# Side-chain substitutions in a nanobody against a bacterial HIT family protein

The target was a bacterial protein of the histidine triad (HIT) family.

Target sequence: MDCCVFCELETVLTENDLAKAFYDNNPVSEGHVLIVPKRHVEDYFALTTDEKNAIDDLLLKCKVDLDDRYTPAGYNIGVNCGKDAGQTIFHCHVHLIPRYIGDVADPTGGVRGVIPEKQNYKS

The site was a mainly helical surface, with the target's hydrophobic L60 and V64 and positively charged K61 set among the acidic D57, D65, D67 and D68. A neighbouring strand contributed T14.

The binder was a 114-residue nanobody, numbered sequentially along the chain rather than by an antibody scheme.

Starting sequence: QVQLQESGGGLVQAGGSLRLSCAASGSVSISAIMGWYRQAPGKQREFVAISFKEKLYYAGSVKGRFTISRDNAKNTVYLQMNSLEPEDTAVYYCNVYQGGKDYWGQGTQVTVSA

Modelled complex:
């Protein structure tokens, strides 16, 4: 089995017993964080309850830190589950994406933009 | 190295109030996140309230009823719990988060009777 890049990652922003967080190497916004279970688990639906709680706690801790560092205007949180949803690394990773006033012309719809032409249903 | 001591738990009737205290000893940064989590029997530990610098964060289930406050000079965090209900029954844990690491207290039992 090939080595998993997220399993072998040692430089982390923060961690707890079951999860770790780090900046995305290919950020969509300043402060874009990935949060992953320490166990090699392919997608969100295979996480244990303890792992979901550990990830949720790091989401909170990272949000507090990002609020302080970058003062974003909002956040998007998302997970790609499966190849056809855009997952390319099969170790579950939760995106925490800070958003800033004016970073797009019209952010209405948010995560609906996973299908770009369906993002803003108030056209 | 951070050591945490909770106090103020106990038995209270529904509608009542309690105030929890947590004193931290050791090196606690003024930039540390300090706060409270709780764990009810058969449930997962959940976030209750945290304080970071001038900002306060609350779980939706306690917002408006619980108030966190912090005394940086004493490295102490407080949780004022008002309008207590039986579903607030849990072990309440003090938490300090700094340097990417969690420090936990031993917990104090809060029991809310009908």
């Amino acid at each position: 089995m090939d080595c998993c890049v997220f399993c072998e990652l040692e430089t982390v922003l923060t961690e707890n017993d079951l999860a770790k967080a780090f900046y995305d190497n290919n950020p969509v916004s300043e402060g874009h964080v990935l949060i992953v279970p320490k166990r090699h688990v392919e997608d969100y639906f295979a996480l244990t309850t303890d792992e979901k709680n550990a990830i949720d706690d790091l989401l909170l801790k990272c949000k507090v830190d990002l609020d302080d560092r970058y003062t974003p205007a909002g956040y998007n949180i998302g997970v790609n589950c499966g190849k056809d949803a855009g997952q390319t690394i099969f170790h579950c990773h939760v995106h925490l994406i800070p958003r800033y006033i004016g970073d797009v012309a019209d952010p209405t719809g948010g995560v609906r933009g996973v299908i770009p032409e369906k993002q803003n249903y108030k056209s | 190295q951070v050591q945490l001591q909770e106090s103020g738990g106990g038995l209270v009737q529904a509608g009542g109030s309690l105030r929890l205290s947590c004193a931290a000893s050791g090196s606690v940064s003024i930039s540390a996140i300090m706060g409270w989590y709780r764990q009810a029997p058969g449930k997962q530990r959940e976030f209750v309230a945290i304080s970071f610098k001038e900002k306060l964060y609350y779980a939706g289930s306690v917002k408006g009823r619980f108030t966190i406050s912090r005394d940086n000079a004493k490295n102490t965090v407080y949780l004022q719990m008002n309008s207590l209900e039986p579903e607030d029954t849990a072990v309440y844990y003090c938490n300090v988060y700094q340097g990417g690491k969690d420090y936990w207290g031993q917990g104090t039992q809060v029991t809310v009777s009908a």

All structures here were predicted, and all binding outcomes were computed from them rather than measured. Each mutant was built on the best design so far and compared with it.

## F52Y/K53R/G99R

There was reason to expect that F52Y/K53R/G99R left binding about as strong as before. In CDR2, F52 had rested on the target's V64 and D68. In a shifted pose, Y52 lay against target L60 and V64, and its hydroxyl allowed a hydrogen bond to D67.

However, R53 lacked the salt bridge K53 had made to target D68, and the binder's Y57 lost its hold on target V64 and D67. R99, in CDR3, only grazed target D65. Gains and losses may have cancelled, and the starting design was kept.

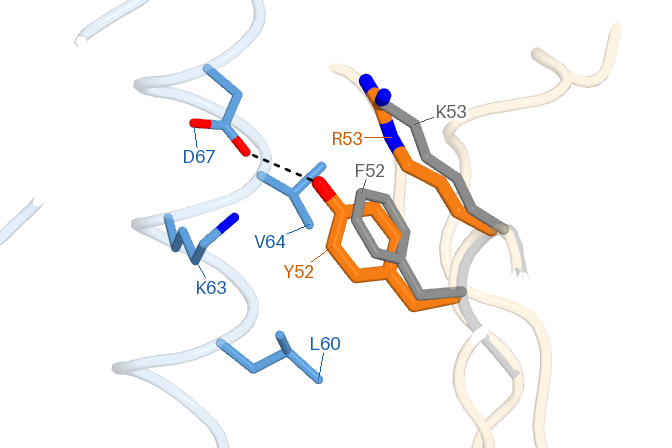
F52Y/K53R near target L60, V64 and D67, with the old binder laid onto the new pose; in close-ups, old side chains are gray, new ones orange and target residues blue. The close-ups each come from a single predicted structure, whose polar contacts are dashed; the description keeps to bonds found in a majority of the models.

## K53R/K55I/G100D

Given K53R/K55I/G100D, the mutant was expected to fall far short of the starting design in binding. It could not be placed reliably on the target. K55I removed a positive charge beside target D67, while G100D added a negative one in CDR3 near target E15. Both plausibly suited this acidic surface poorly, and the mutant was dropped.

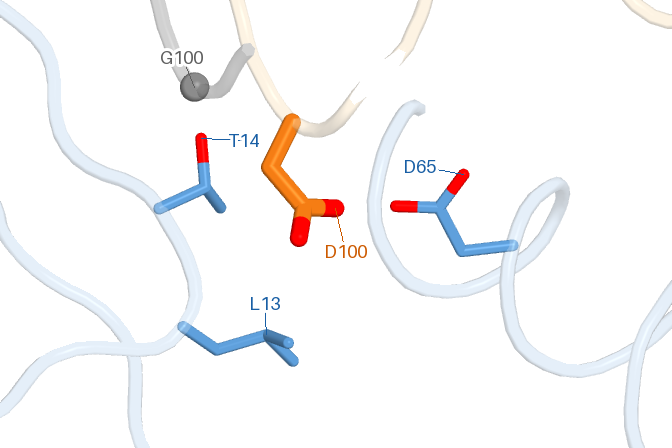
G100D with target L13, T14 and D65.

## S31T/K53R

Under S31T/K53R, interaction with the target was predicted to be strongly disfavoured. No dependable pose emerged, and the pair was not kept. S31, in CDR1, had made no steady contact, and arginine preserved the charge with which K53 had paired with target D68. The contacts did not explain so large a loss.

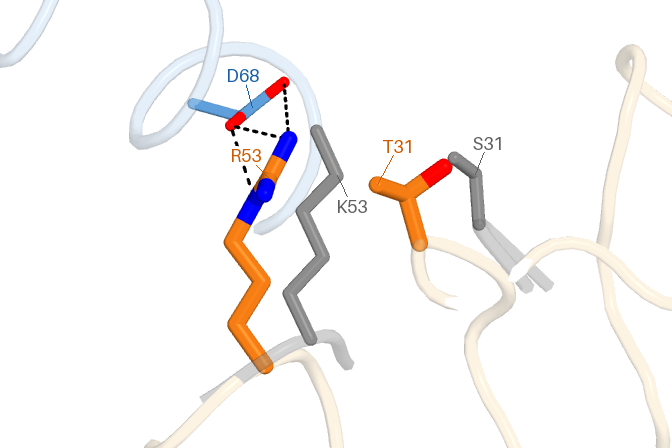
S31T/K53R with target D68.

## K53I/Y97P/D102E

With K53I/Y97P/D102E, modelled recognition of the target deteriorated sharply, leaving no trustworthy pose. In CDR3, Y97 had hydrogen-bonded to target T14 and leaned on K61, while D102 had formed a salt bridge with that lysine. Proline lacks the aromatic ring and hydroxyl, and isoleucine cannot pair with target D68. Any of the substitutions could have contributed, and none was kept.

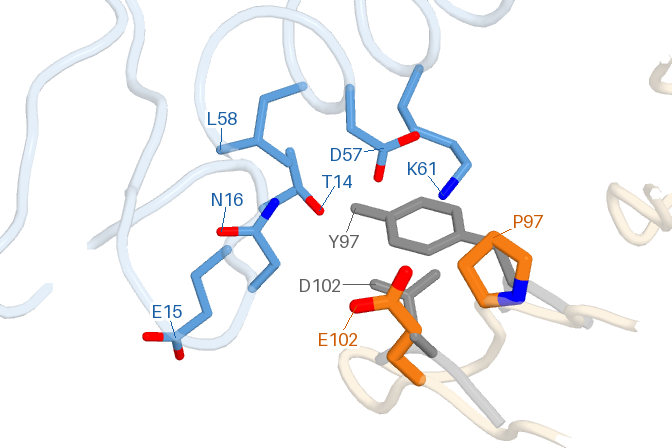
Y97P/D102E laid onto the earlier pose, near target T14, D57 and K61.

## Y57F/G100M

Against the target, the Y57F/G100M form was predicted to perform far worse than the starting design. It had no credible pose and was discarded. The binder's Y57, in CDR2, had covered target V64 and hydrogen-bonded to D67, a bond that phenylalanine's side chain cannot make. Methionine also added bulk where G100 had skimmed target T14 and E15.

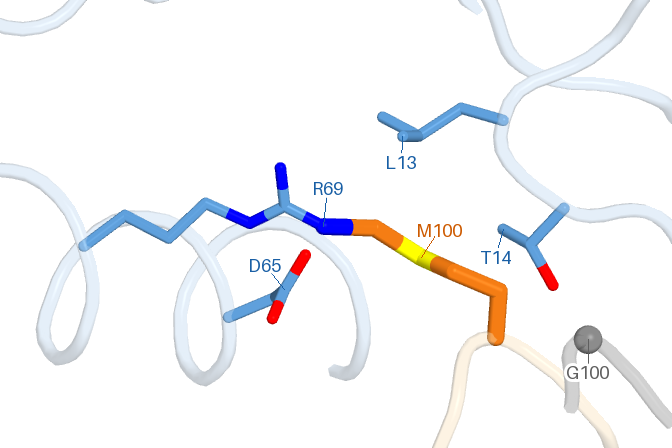
G100M with target L13, T14, D65 and R69.

## I50S/Y57P/Y97Q

The binder was changed by I50S/Y57P/Y97Q, and a severe impairment of binding was predicted. Its position on the target became uncertain. I50, in CDR2, had packed against target L60, and the two tyrosines against target V64 and K61. Removing so much nonpolar surface probably undermined the interface, and the mutant was set aside.

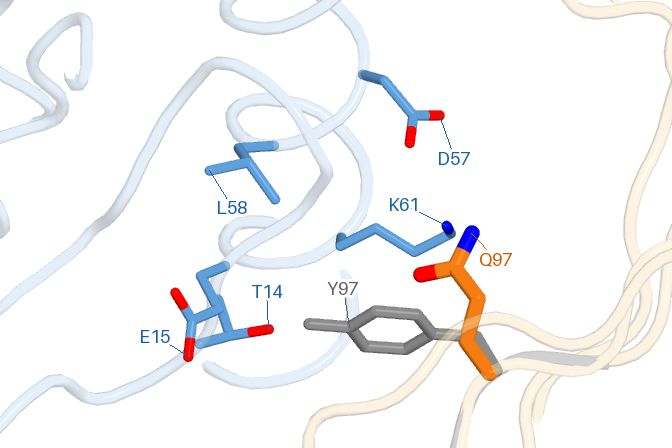
Y97Q laid onto the earlier pose, near target T14, E15 and K61.

## K55T/Y97D

There was reason to expect that K55T/Y97D made binding much weaker. No reliable complex was obtained, and the starting design remained. Aspartate might in principle pair with target K61, but it replaced the ring that had rested on that residue. Together, the substitutions also made the binder more negative opposite an acidic site.

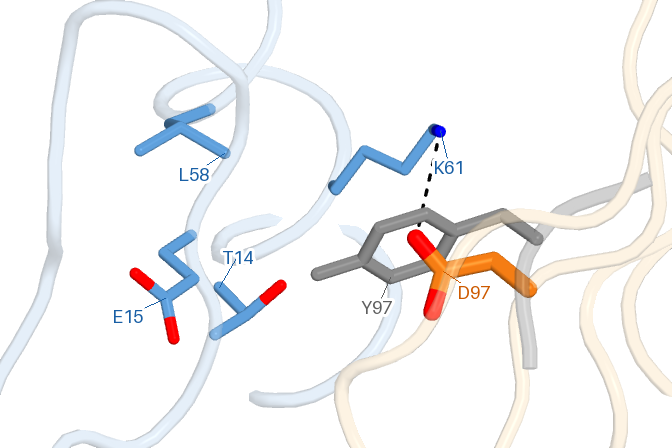
Y97D with target T14, E15, L58 and K61.

## I30T/K55R

Given I30T/K55R, the mutant was expected to surpass the starting design in binding. K55 had only brushed target D67, whereas R55 packed against it and hydrogen-bonded to its backbone, a role suited to arginine's reach and multiple donors. CDR1 position 30 made no steady contact before or after. The contacts thus pointed to R55, although it was not tested alone, and both substitutions were carried forward.

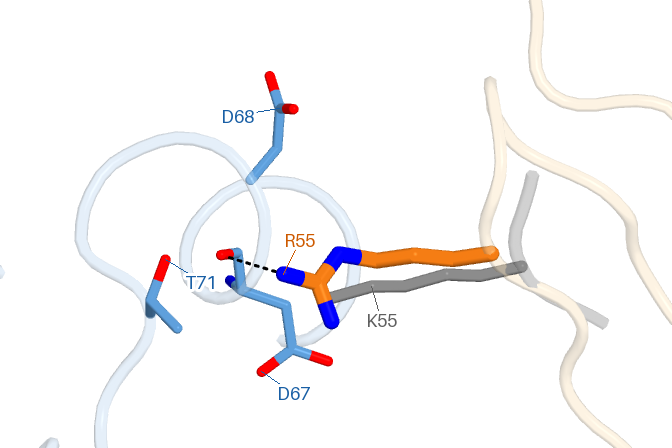
K55R with target D67, D68 and T71.

## I33L/F52Y/G99R

Under I33L/F52Y/G99R, interaction with the target was predicted to be strongly favoured. In CDR1, I33 had lain against target K61 and V64; after a shift in pose, L33 covered the hydrophobic pair L60 and V64. Y52 kept its predecessor's contact with target V64 and added a hydrogen bond to D67, while R99 just reached D65.

The binder's framework Y37 gained a hydrogen bond to target K61, and its Y57 settled on target L60, though K53 lost its salt bridge to target D68. F52Y/G99R had brought no net gain in the first mutant, so leucine or the different background may have mattered. All three substitutions were retained.

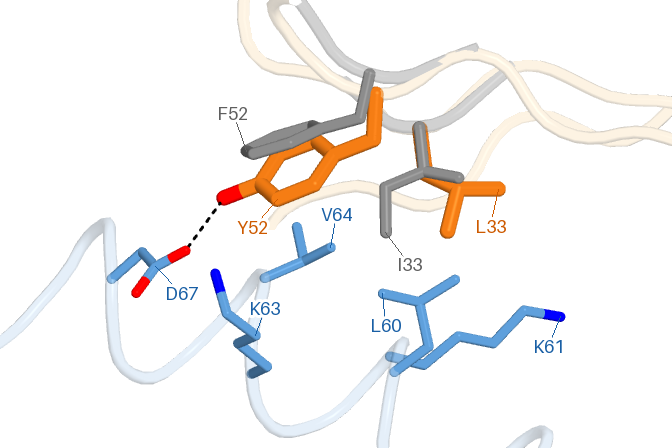
I33L/F52Y near target L60, K61, V64 and D67, with the old binder laid onto the new pose.

## S31R/K53V/Y97T

With S31R/K53V/Y97T, modelled recognition deteriorated greatly, and the mutant, lacking a convincing pose, was dropped. S31 and K53 had been marginal contacts in the new arrangement. Y97, by contrast, had spanned target T14, K61, V64 and D65 and hydrogen-bonded to D65. Threonine has a hydroxyl but was probably too short to do the same.

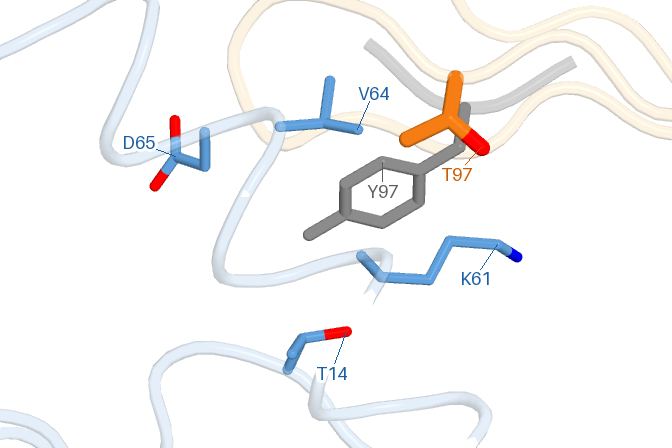
Y97T with target T14, K61, V64 and D65.

## L33N/Y57F/D102E

The L33N/Y57F/D102E form was predicted to bind far worse than the best design so far. It found no secure placement and was not kept. Asparagine put a polar amide where leucine had covered target L60 and V64, a likely mismatch. The subtler substitutions might also have disturbed the binder's Y57 packing on target L60 or its D102 salt bridge to target K61.

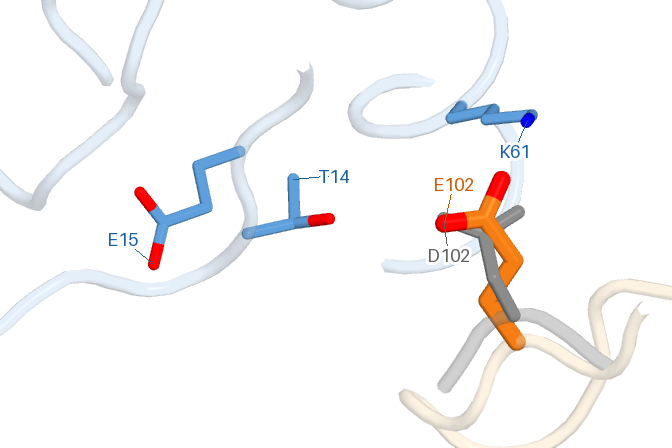
D102E laid onto the earlier pose, near target T14, E15 and K61.

## Y52W/Y57W

The binder was changed by Y52W/Y57W, and the computed result was a large impairment of binding. W52 still touched target V64 and D67 but lacked the tyrosine's hydrogen bond, and W57 stayed on target L60. The binder's L33 and Y97 lost contact with target V64, and its N95 lost a hydrogen bond to target K61. The bulkier rings apparently disrupted their neighbours' fit, and the tyrosines stayed.

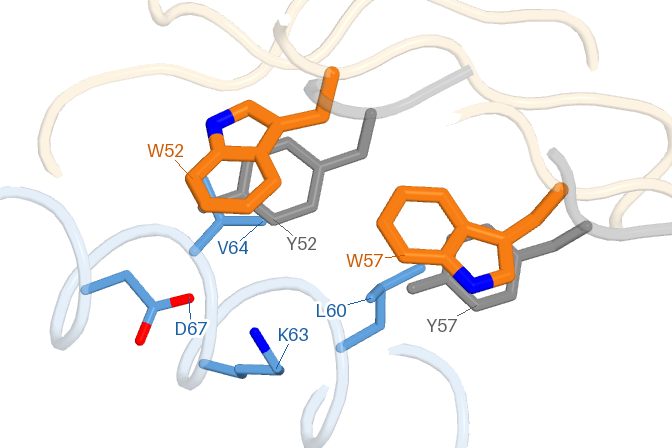
Y52W/Y57W with target L60, K63, V64 and D67.

## Y97Q/R99W

There was reason to expect that Y97Q/R99W weakened binding greatly. The pose was unresolved, and neither substitution was adopted. Glutamine can form hydrogen bonds but offers no broad ring to lay across target K61 and V64. Tryptophan also removed a positive charge near target D65.

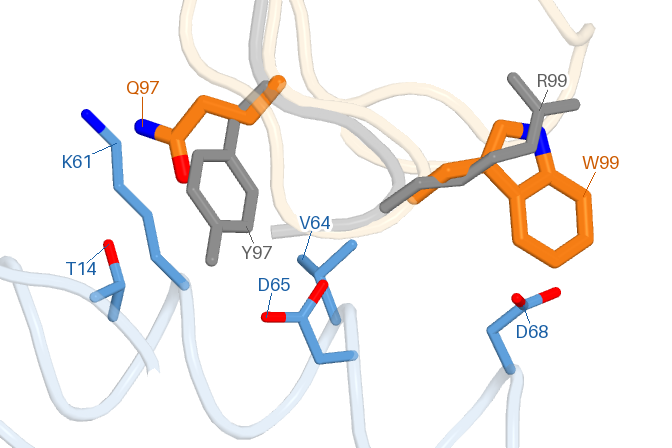
Y97Q/R99W laid onto the earlier pose, near target K61, V64 and D65.

## K53Y/Y97F

Given K53Y/Y97F, the mutant was expected to bind much less well than the best design so far. It too lacked a reliable pose and was discarded. Phenylalanine kept the ring but not the hydroxyl, suggesting that Y97's hydrogen bond to target D65 mattered. However, replacing K53's charge with a bulky ring near target D67 could also have been responsible.

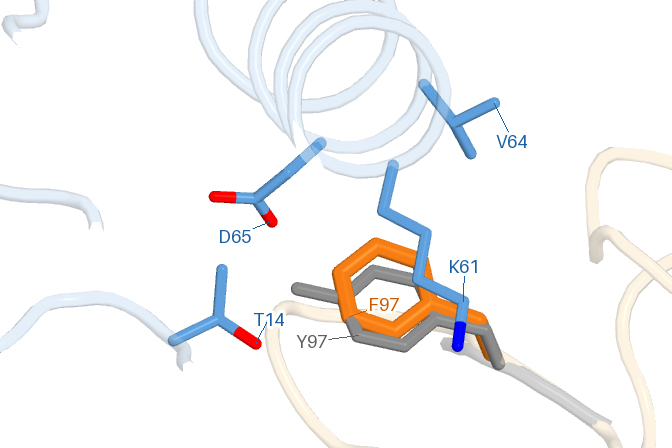
Y97F with target T14, K61, V64 and D65.

## S31T/K53R on the updated design

Under S31T/K53R, interaction with the target was now predicted to be favoured. S31 and K53 had only grazed target V64 and D67, respectively. Their replacements converged on target D68, T31 with a hydrogen bond and R53 with a salt bridge, and the binder's L33 added contact with target K61.

Both were carried forward. The same pair had fared very poorly on the starting design, so its value depended on the intervening substitutions, perhaps through the shifted pose.

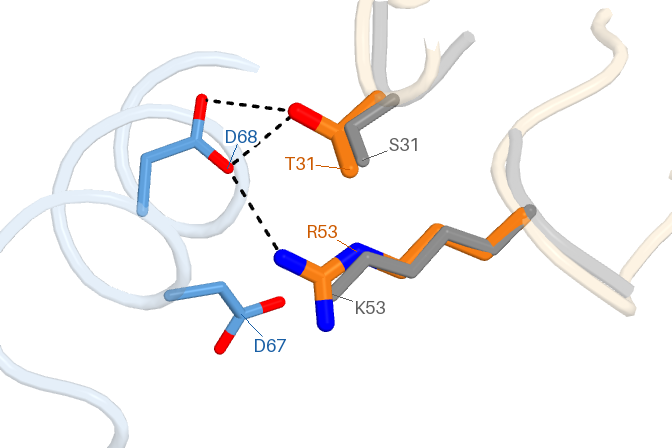
S31T/K53R with target D67 and D68.

## T31Y/Q98K

With T31Y/Q98K, modelled recognition deteriorated. Y31 lost threonine's hydrogen bond to target D68, perhaps being too long for it, and K98 in CDR3 remained as peripheral to target D65 as glutamine had been. The binder's G100 backbone gained a hydrogen bond to target T14, but its N95 lost the one to target K61. The pair was not kept.

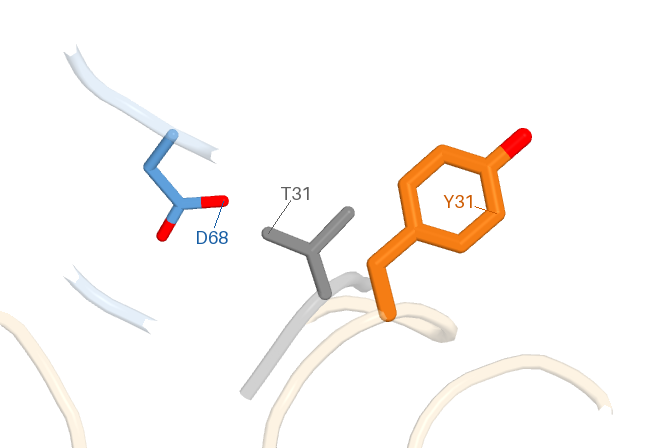
T31Y with target D68.

## T31D/Y52V

Against the target, the T31D/Y52V form was predicted to perform far worse than the best design so far. It had no dependable pose and was dropped. Aspartate probably repelled target D68, to which threonine had hydrogen-bonded. Valine lacked both the ring that had covered target V64 and the hydroxyl for D67.

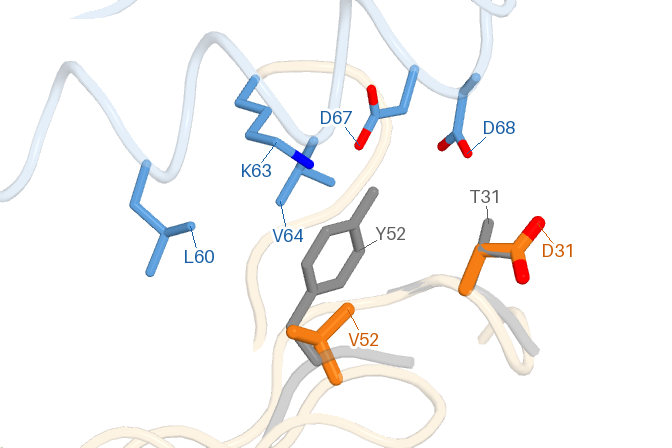
T31D/Y52V laid onto the earlier pose, near target V64, D67 and D68.

## T31Y/L33R/Y52H

The binder was changed by T31Y/L33R/Y52H, and a major impairment of binding was predicted. No clear pose remained, and the mutant was set aside. Arginine replaced a leucine that had sat on target L60, K61 and V64, likely bringing charge against nonpolar groups and a lysine. The other substitutions put the hydrogen bonds to target D68 and D67 at risk.

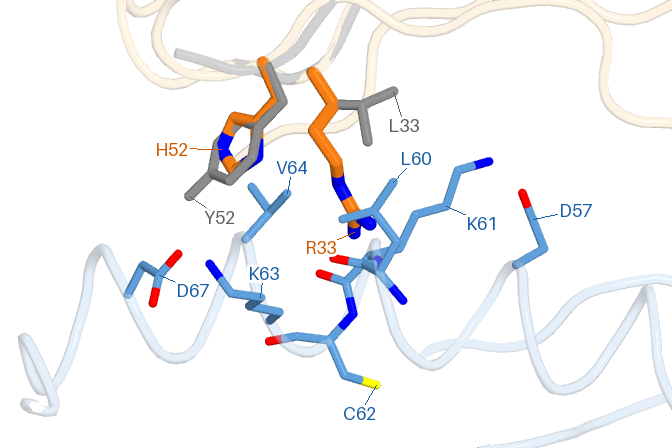
L33R/Y52H laid onto the earlier pose, near target L60, K61, V64 and D67.

## L33Y/R53T

There was reason to expect that L33Y/R53T made binding weaker. Y33 touched the same target residues as leucine, L60, K61 and V64, but the short, neutral T53 lost the salt bridge to D68. The binder's T31, I50 and N95 also lost contacts with target D68, L60 and K61, respectively, possibly because the larger ring altered the fit. Neither substitution was kept.

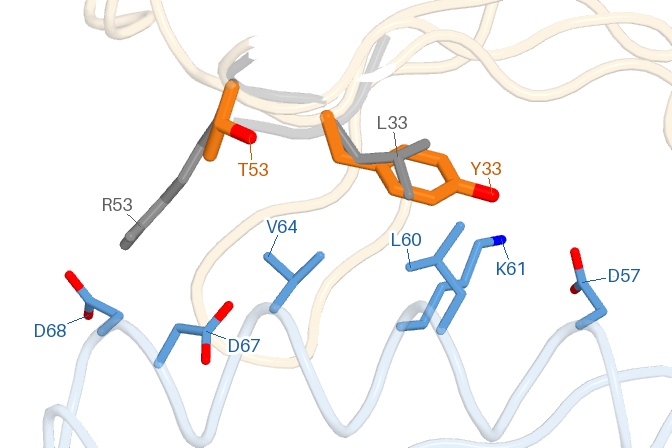
L33Y/R53T with target L60, K61, V64 and D68.

## The resulting design and what the target wants

The best design overall carried I30T/S31T/I33L/F52Y/K53R/K55R/G99R. It had a confidently modelled interface and was predicted to bind far better than the starting design.

Final sequence: QVQLQESGGGLVQAGGSLRLSCAASGSVSTTALMGWYRQAPGKQREFVAISYRERLYYAGSVKGRFTISRDNAKNTVYLQMNSLEPEDTAVYYCNVYQRGKDYWGQGTQVTVSA

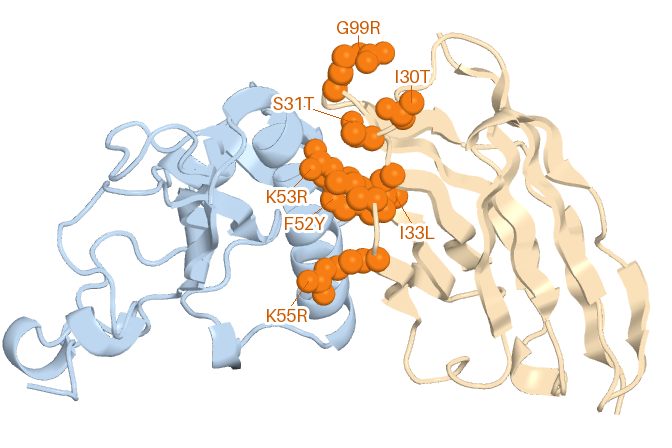
The final complex, with the target pale blue, the binder pale orange and side chains that differ from the start as orange spheres.

The predictions favoured nonpolar cover for target L60 and V64, supplied by the binder's L33, I50, Y52 and Y57. Around this centre, they favoured hydrogen-bond donors facing the target's acids: Y37 for target D57, Y52 for D67, T31 and the positively charged R53 for D68, and Y97 with the backbone of R99 and G100 for D65. Y97 also reached target T14, while the binder's Y37, N95 and negatively charged D102 held target K61. T30 and R55 made no steady contact in the final complex.

The predictions argued against replacing the tyrosines at binder positions 52, 57 and 97, putting polar or bulkier residues at 33, or adding negative charge beside the target's acids. Because substitutions always came in groups, these preferences are inferences, and those at positions 31 and 53 depended on the rest of the binder.